Side-chain replacements in a nanobody directed at a CDI immunity protein

The target was a CDI immunity protein domain-containing protein, or possibly one domain of it: MYIEKKLNFRQFIFDASRGLGCVVSEGLEYVLDNDIDDPNEFDNVTFIIGGHESSTLRPQKFVELMQVVSDSYIREYPRDKEFINQSMNMLKKRYQHFNCGE

The starting binder was a nanobody, numbered here sequentially along its chain: QVQLVESGGGSVQAGGSLRLSCAASGSVSSILLSGWYRQAPGKQRELVAAIFSRGRTNYADFVKGRFTISRDNAKNTVYLQMNSLKPEDTAVYYCKALIRLPYDSSGLYLYWGQGTQVTVSS

Here is the predicted structure of the unmutated complex.
């Protein structure tokens, strides 16, 4: 489990920092702003889990989730710390001013 | 009321090709993510291929270059070109789409098609 997450997470956090979501064969999917033809359509991060269920997070909550996962990843793989922290900083900056109001 | 309508399934001999189509009917503002899943008898439904609205794609490892997902935004349609088919590709293929409806700011909605049977004989 953690080994598979490590192999994918470097790419996932780097892509997220550039506004790119993911689709993985284990049934986790999410869409970020740079995946969308019209960026004005981006308001919340939408997840699809197991191919059946969707849920949404505000962009700030998505950043908080990715920080928690990043901290766990760095504990297991400290050699990646600088790369993960750089990606996390870019992700925080990307969404720091997105509208969280509804 | 949005419906996803699959077509293009059927029976084919190993090594053959099929092209699946999935058209979204009804009022659709945009399709942000769409793709194909499959389910063989007694197995869990699994991702085959997905495509984001800007065209970025993802494929399951078992596809190995044999299938190509594409979309036509003007027709609200996603396609799966299936080449070099093998008996283990036999399954019901389901279309899925994450759709934004017109005049609805509450979010995105997940839709599934009814499925189309693909049967590959040896």
């Amino acid at each position: 489990m953690y080994i598979e997450k490590k192999l994918n997470f470097r790419q996932f956090i780097f892509d997220a920092s550039r506004g790119l979501g993911c689709v993985v064969s284990e049934g986790l999917e999410y869409v970020l702003d740079n995946d969308i033809d019209d960026p004005n359509e981006f308001d919340n991060v939408t997840f699809i889990i197991g191919g059946h269920e969707s849920s949404t997070l505000r962009p700030q909550k998505f950043v908080e989730l990715m920080q928690v996962v990043s901290d766990s990843y760095i504990r297991e793989y400290p050699r990646d710390k600088e790369f993960i922290n750089q990606s996390m900083n870019m992700l925080k900056k990307r969404y720091q001013h997105f509208n969280c109001g509804e | 009321q949005v419906q996803l309508v699959e077509s293009g399934g059927g029976s084919v001999q190993a090594g053959g090709s099929l092209r699946l189509s999935c058209a979204a009917s009804g009022s659709v503002s945009s399709i942000l993510l769409s793709g194909w899943y499959r389910q063989a008898p007694g197995k869990q439904r699994e991702l085959v291929a997905a495509i984001f609205s800007r065209g970025r794609t993802n494929y399951a490892d078992f596809v190995k270059g044999r299938f190509t997902i594409s979309r036509d935004n003007a027709k609200n349609t996603v396609y799966l070109q299936m080449n070099s088919l093998k008996p283990e590709d036999t399954a019901v293929y389901y279309c899925k789409a994450l759709i934004r409806l017109p005049y609805d700011s509450s979010g995105l909605y997940l839709y599934w098609g009814q499925g189309t049977q693909v049967t590959v004989s040896s």

The site combined hydrophobic and acidic surface. Target Val23, Val31, Ile36 and Ile48 met nonpolar side chains from the nanobody's three binding loops (CDR1, CDR2 and CDR3) and its framework, while target Glu29, Asp35 and Asp43 formed salt bridges with binder Lys96, Arg56 and Arg100, respectively. All structures and effects on binding were computed, and none was checked by experiment. Each variant was made from the best design so far and compared with it.

The first replacement, K96R, altered the CDR3 lysine paired with target Glu29. The variant ranked about level with the starting design, which was retained. Arginine formed the same salt bridge, suggesting that either positive side chain could serve.

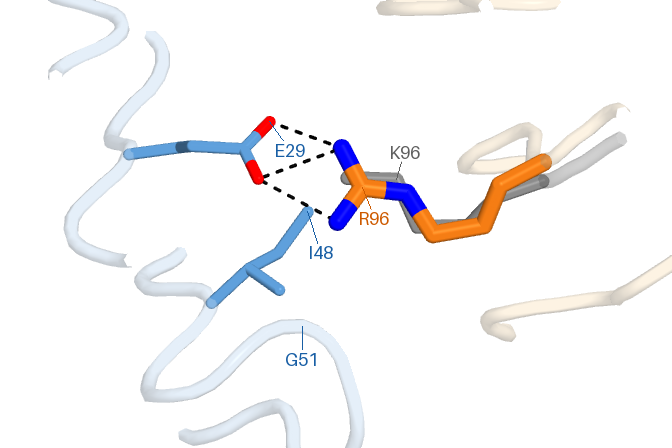
K96R beside target Glu29, Ile48 and Gly51, with the old side chain gray, the new one orange and target residues blue. Here and below, any dashes link polar atoms that lie close in one sampled model; a bond that most other predictions lack is treated as absent in the text.

S53M+S106G changed a CDR2 serine that hydrogen-bonded to the backbone of target Asp35 and Asp37, and a CDR3 serine with no persistent contact. Predicted affinity increased, and both replacements were carried forward. Met53 lay against target Ile36 and Asp37, binder Phe52 gained contact with target Gly21, and Gly106 stayed unengaged. Methionine's nonpolar packing was the likelier cause, although neither replacement was tried alone.

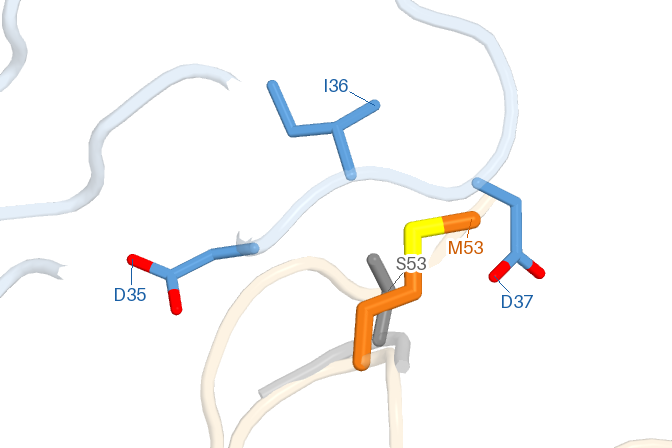
S53M with target Asp35, Ile36 and Asp37.

R54T+N58P lay entirely in CDR2. Arg54 had hydrogen-bonded to target Asn34 and rested along Asp35, Ile36 and Asp37, while Asn58 had bonded to the backbone of target Val23. The pair ranked lower and was dropped. Thr54 only grazed target Asn34 and Asp35, and Pro58 touched target Val23 without a hydrogen bond. Either loss could have outweighed the contacts gained elsewhere.

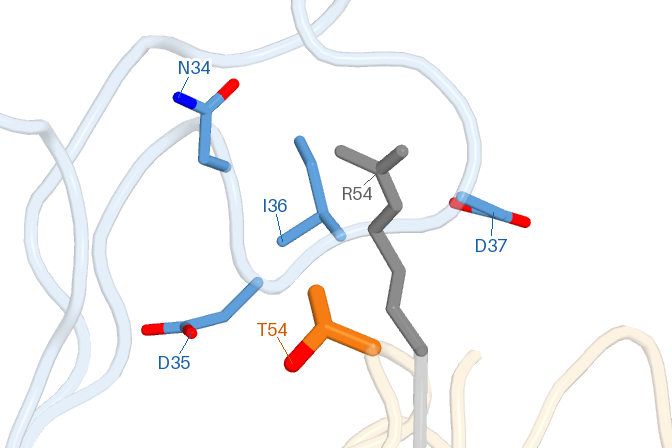
R54T with target Asn34, Asp35, Ile36 and Asp37.

S29R replaced a CDR1 serine that had no regular partner on the target. The prediction hardly moved, so serine stayed. Arg29 did form a salt bridge with target Glu41, but such pairs often repay little more than the cost of shedding water and ordering a long side chain.

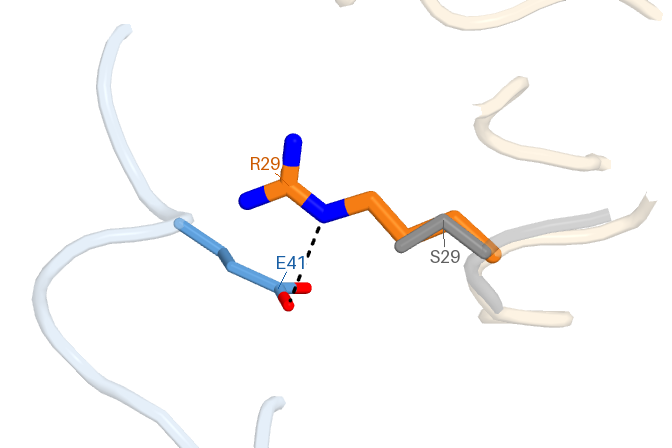
S29R near target Glu41.

R54V exchanged only the arginine that bonded to target Asn34 and covered Asp35 to Asp37. Predicted affinity was essentially unchanged, and the replacement was not kept. Valine lost the bonds to Asn34 but preserved the packing, with a main-chain hydrogen bond to target Asp35. Covering this stretch may therefore have mattered more than arginine's charge, though a new salt bridge between binder Arg45 and target Glu26 could also have compensated.

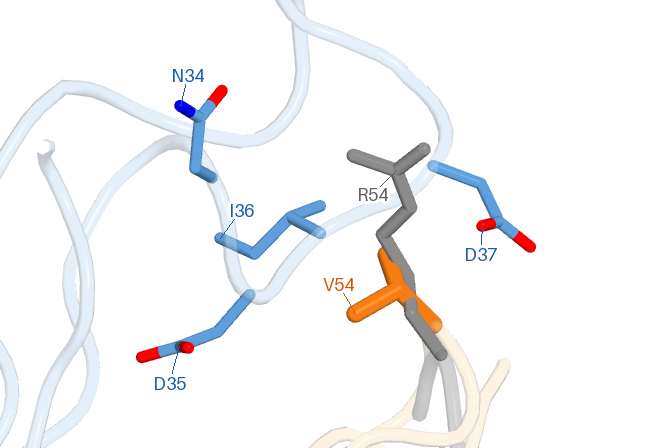
R54V along the target segment from Asn34 to Asp37.

R56Y+L110R affected two loops. In CDR2, Arg56 had touched target Leu20, bonded to the Gly21 backbone and paired with Asp35; in CDR3, Leu110 had leaned on target Ile48 and His52. This variant came out far behind in the prediction and was discarded. No reliable bound arrangement emerged, so the cause could have been the lost salt bridge, a charge placed against Ile48, or both.

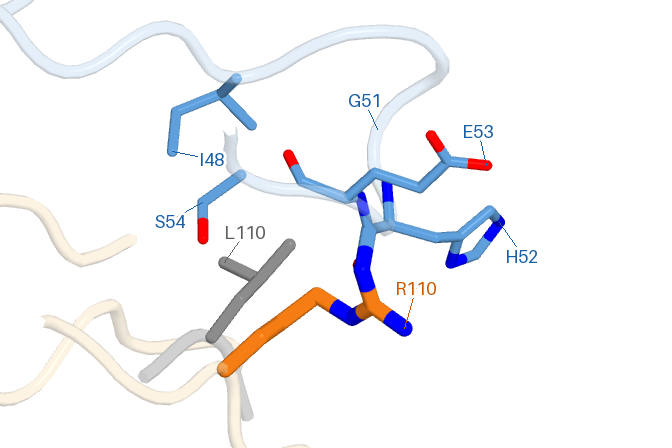
L110R with target Ile48 and Gly51 to Ser54.

F52V shrank the CDR2 side chain that spanned target Gly21, Cys22, Val23, Val31 and Asp35. It was predicted to diminish binding, and phenylalanine remained. Val52 reached only Asp35, apparently being too short to cover the target's hydrophobic valines.

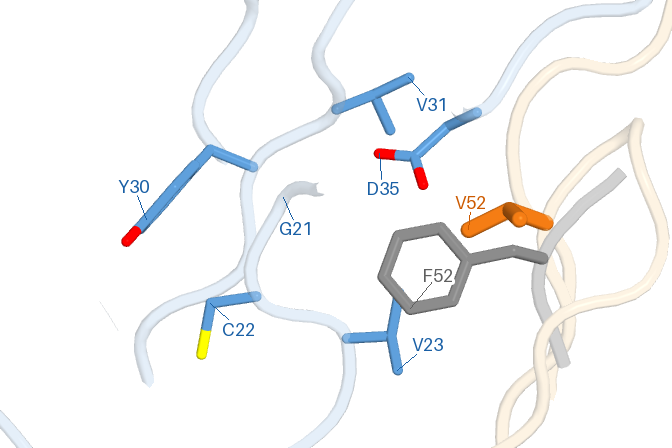
F52V with target Gly21, Cys22, Val23, Tyr30, Val31 and Asp35.

R54L+L110S replaced the arginine lying along target Asn34 to Asp37 and the leucine on target Ile48 and His52. The variant ranked about the same and was not adopted. Leu54 kept the packing on target Asp35 to Asp37, as valine had, whereas Ser110 made only glancing contact. The framework gained contacts around target Ser25 and Glu26 while losing others, so opposing effects may have cancelled.

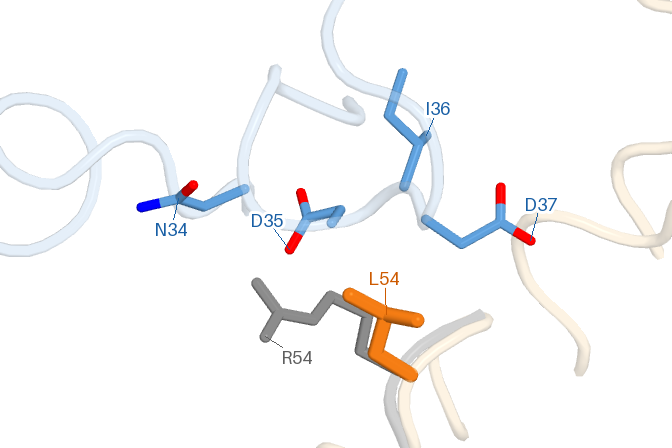
R54L with target Asn34, Asp35, Ile36 and Asp37.

L110F put an aromatic ring in place of that same leucine on target Ile48 and His52. It ranked higher and became the best design so far. Phe110 pressed against target Glu29 and Ile48, and its backbone hydrogen-bonded to target Ser54. Binder Tyr37 and Arg45 also engaged target Glu26, but they had done so in R54L+L110S without net benefit, which pointed to the broader ring and its local contacts as the source of the gain.

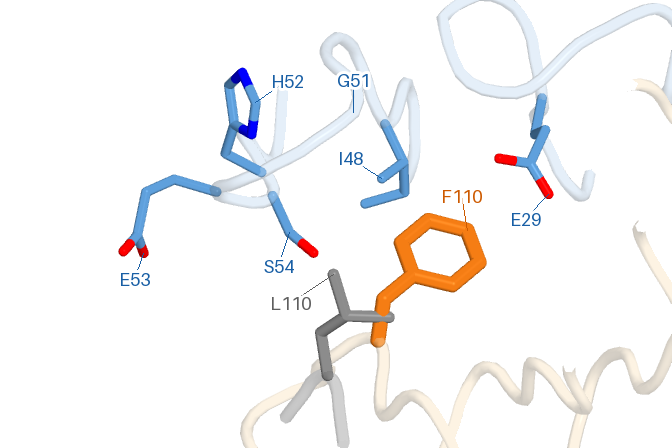
L110F with target Glu29, Ile48 and Gly51 to Ser54.

K96Y removed the lysine that paired with target Glu29 and by now also bonded to the backbone of target Glu26. Predicted affinity decreased sharply, and lysine was retained. Tyr96 still touched and hydrogen-bonded to Glu29, but the nanobody shifted, and its Tyr37 and Arg45 lost their contacts with target Glu26. Since arginine had been tolerated, the position appeared to need a positive charge, although the ring's bulk may also have interfered.

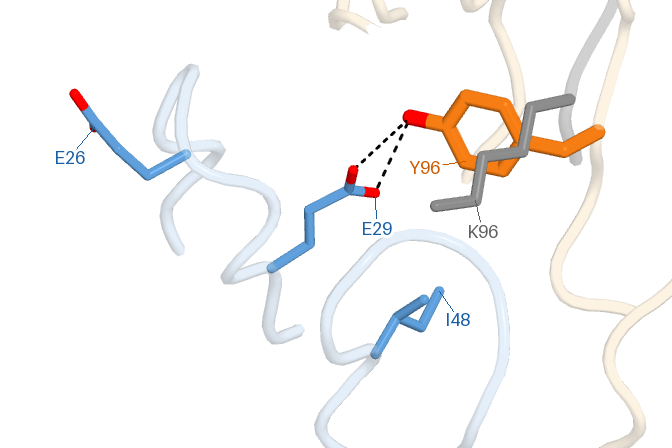
K96Y with target Glu26, Glu29 and Ile48.

L32S changed a CDR1 leucine that now rested on target Val31. The variant came out behind in the prediction and was set aside. Ser32 merely brushed target Asp35 and Ile36, and binder Phe52 also lost contact with Val31, suggesting that leucine had supported the neighboring hydrophobic packing.

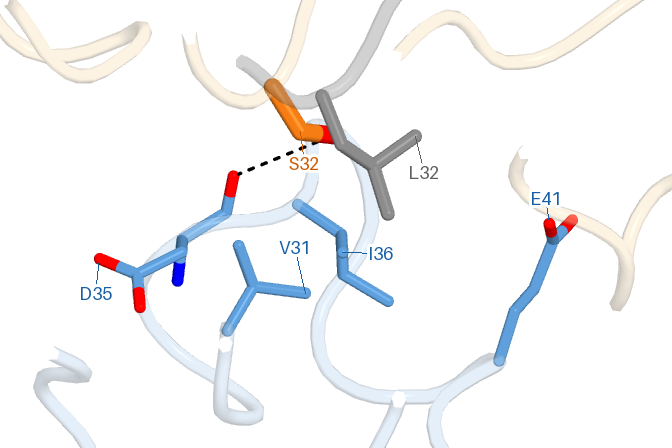
L32S with target Val31, Asp35, Ile36 and Glu41.

L33R altered the adjacent CDR1 leucine, which sat on target Val23 and Val31. It ranked far lower and was not kept. The complex could not be modeled with confidence; a long, charged side chain was presumably hard to accommodate against the valines.

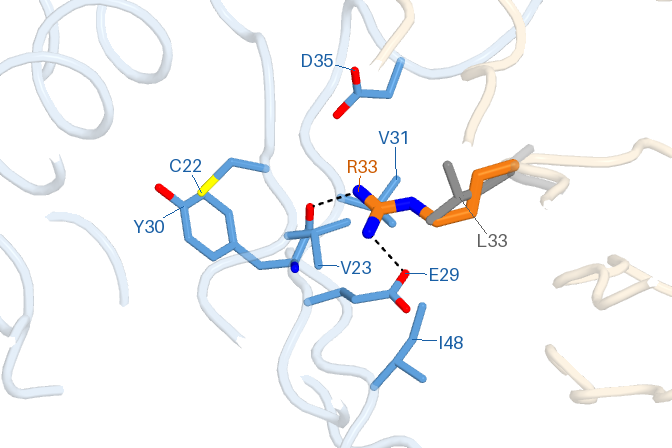
L33R amid target residues including Val23, Glu29, Val31 and Asp35.

L33H placed histidine at the same contact with target Val23 and Val31. A large decrease in predicted affinity followed, and leucine again stayed. His33 still touched both valines and added a hydrogen bond to target Glu29, while binder Lys96 lost its packing against that glutamate. These contacts did not explain so large a decline, though burying a polar group would fit the results for both histidine and arginine.

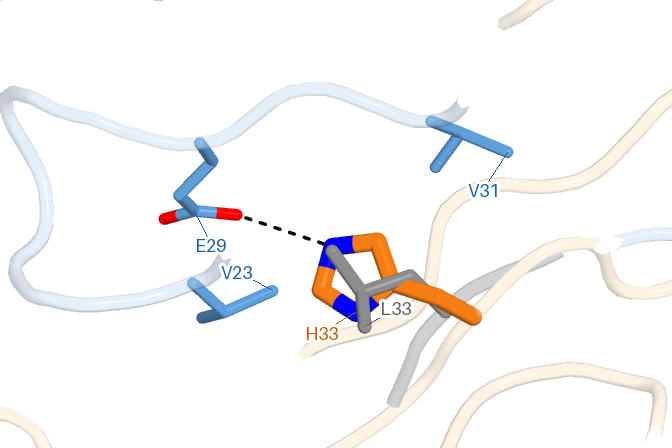
L33H with target Val23, Glu29 and Val31.

S30N exchanged a CDR1 serine hydrogen-bonded to target Glu41. The ranking was much the same, and the best design so far stood. Asn30 kept a hydrogen bond to Glu41, so either small polar residue seemed adequate.

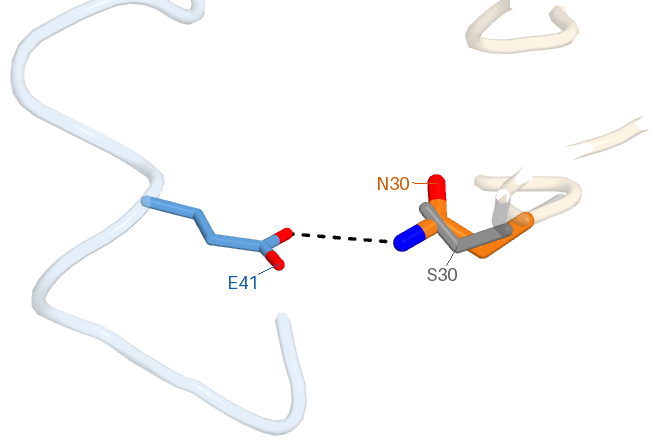
S30N near target Glu41.

F52L+Y109R replaced the ring covering target Gly21 to Val23, Val31 and Asp35, along with a CDR3 tyrosine that only skimmed target Ser54. The pair was predicted to diminish binding greatly and was dropped. No dependable placement on the target was found. Loss of the ring was a plausible cause given F52V, but the effect of Arg109 could not be separated from it.

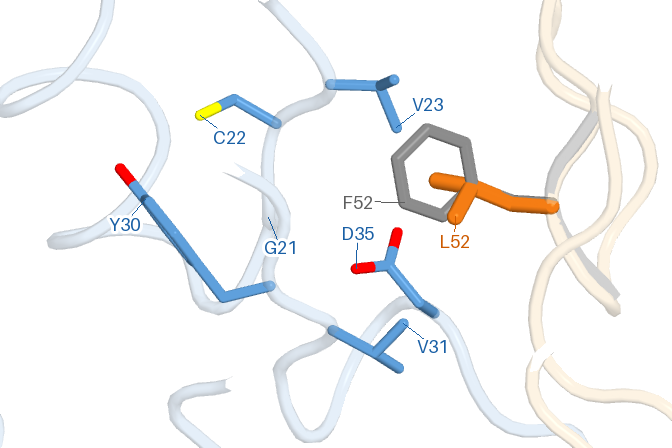
F52L laid onto the earlier design's pose, with target Gly21 to Val23, Tyr30, Val31 and Asp35.

F52K substituted lysine alone for the ring over the target's Val23, Val31 and their neighbors. This variant ranked far lower, leaving phenylalanine in place. Its binding geometry was uncertain. Although target Asp35 offered a possible charge partner, lysine probably could not stand in for a broad nonpolar face.

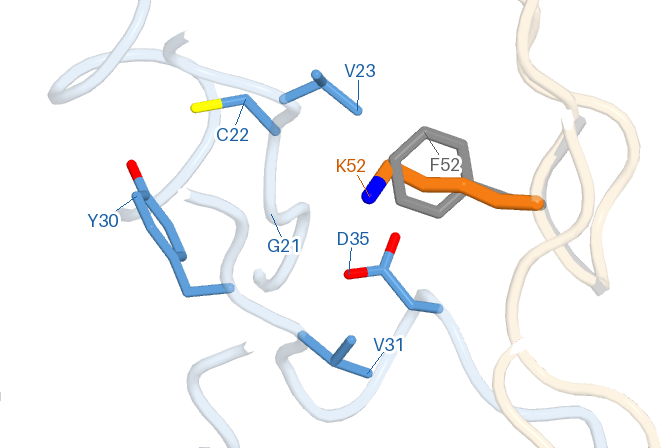
F52K with target Gly21 to Val23, Tyr30, Val31 and Asp35.

L108N changed a CDR3 leucine that touched target Val45 and Thr46. It came out ahead in the prediction and was kept. Asn108 remained against Thr46, and binder Phe110 extended its packing to target Phe47 and Ser54, although binder Arg54 lost a salt bridge to target Asp37. Asparagine showed no new hydrogen bond, so the benefit may have been indirect, letting the nearby ring settle more fully.

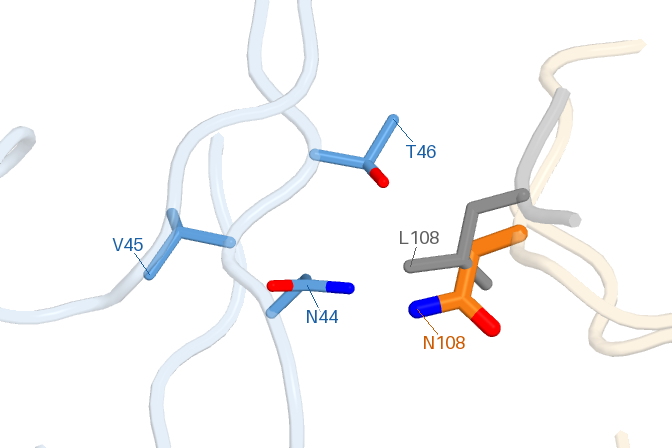
L108N with target Asn44, Val45 and Thr46.

The best design overall carried S53M+S106G+L108N+L110F, ranked far higher than the start and had a confidently predicted interface: QVQLVESGGGSVQAGGSLRLSCAASGSVSSILLSGWYRQAPGKQRELVAAIFMRGRTNYADFVKGRFTISRDNAKNTVYLQMNSLKPEDTAVYYCKALIRLPYDSGGNYFYWGQGTQVTVSS

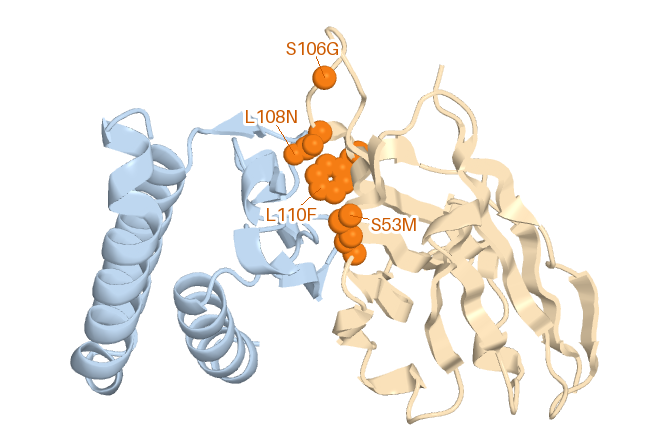
The final complex, with the target pale blue, the binder pale orange and side chains that differ from the start as orange spheres.

Taken together, the predictions favored a binder that covered target Val23 and Val31 with nonpolar side chains, namely leucines at binder positions 32 and 33 and phenylalanine at 52, and that met target Glu29 with lysine or arginine at 96. In CDR3 they also preferred phenylalanine at 110 against target Ile48 and asparagine at 108 against target Thr46. Methionine at 53, on target Ile36, was favored in combination with glycine at 106. Binder positions 29, 30 and 54 allowed some variation, while the case for keeping Arg56 and Asn58 rested only on paired replacements. The changes to avoid, by these predictions, were smaller, polar or charged side chains over the target's Val23 and Val31, and loss of the positive charge facing its Glu29.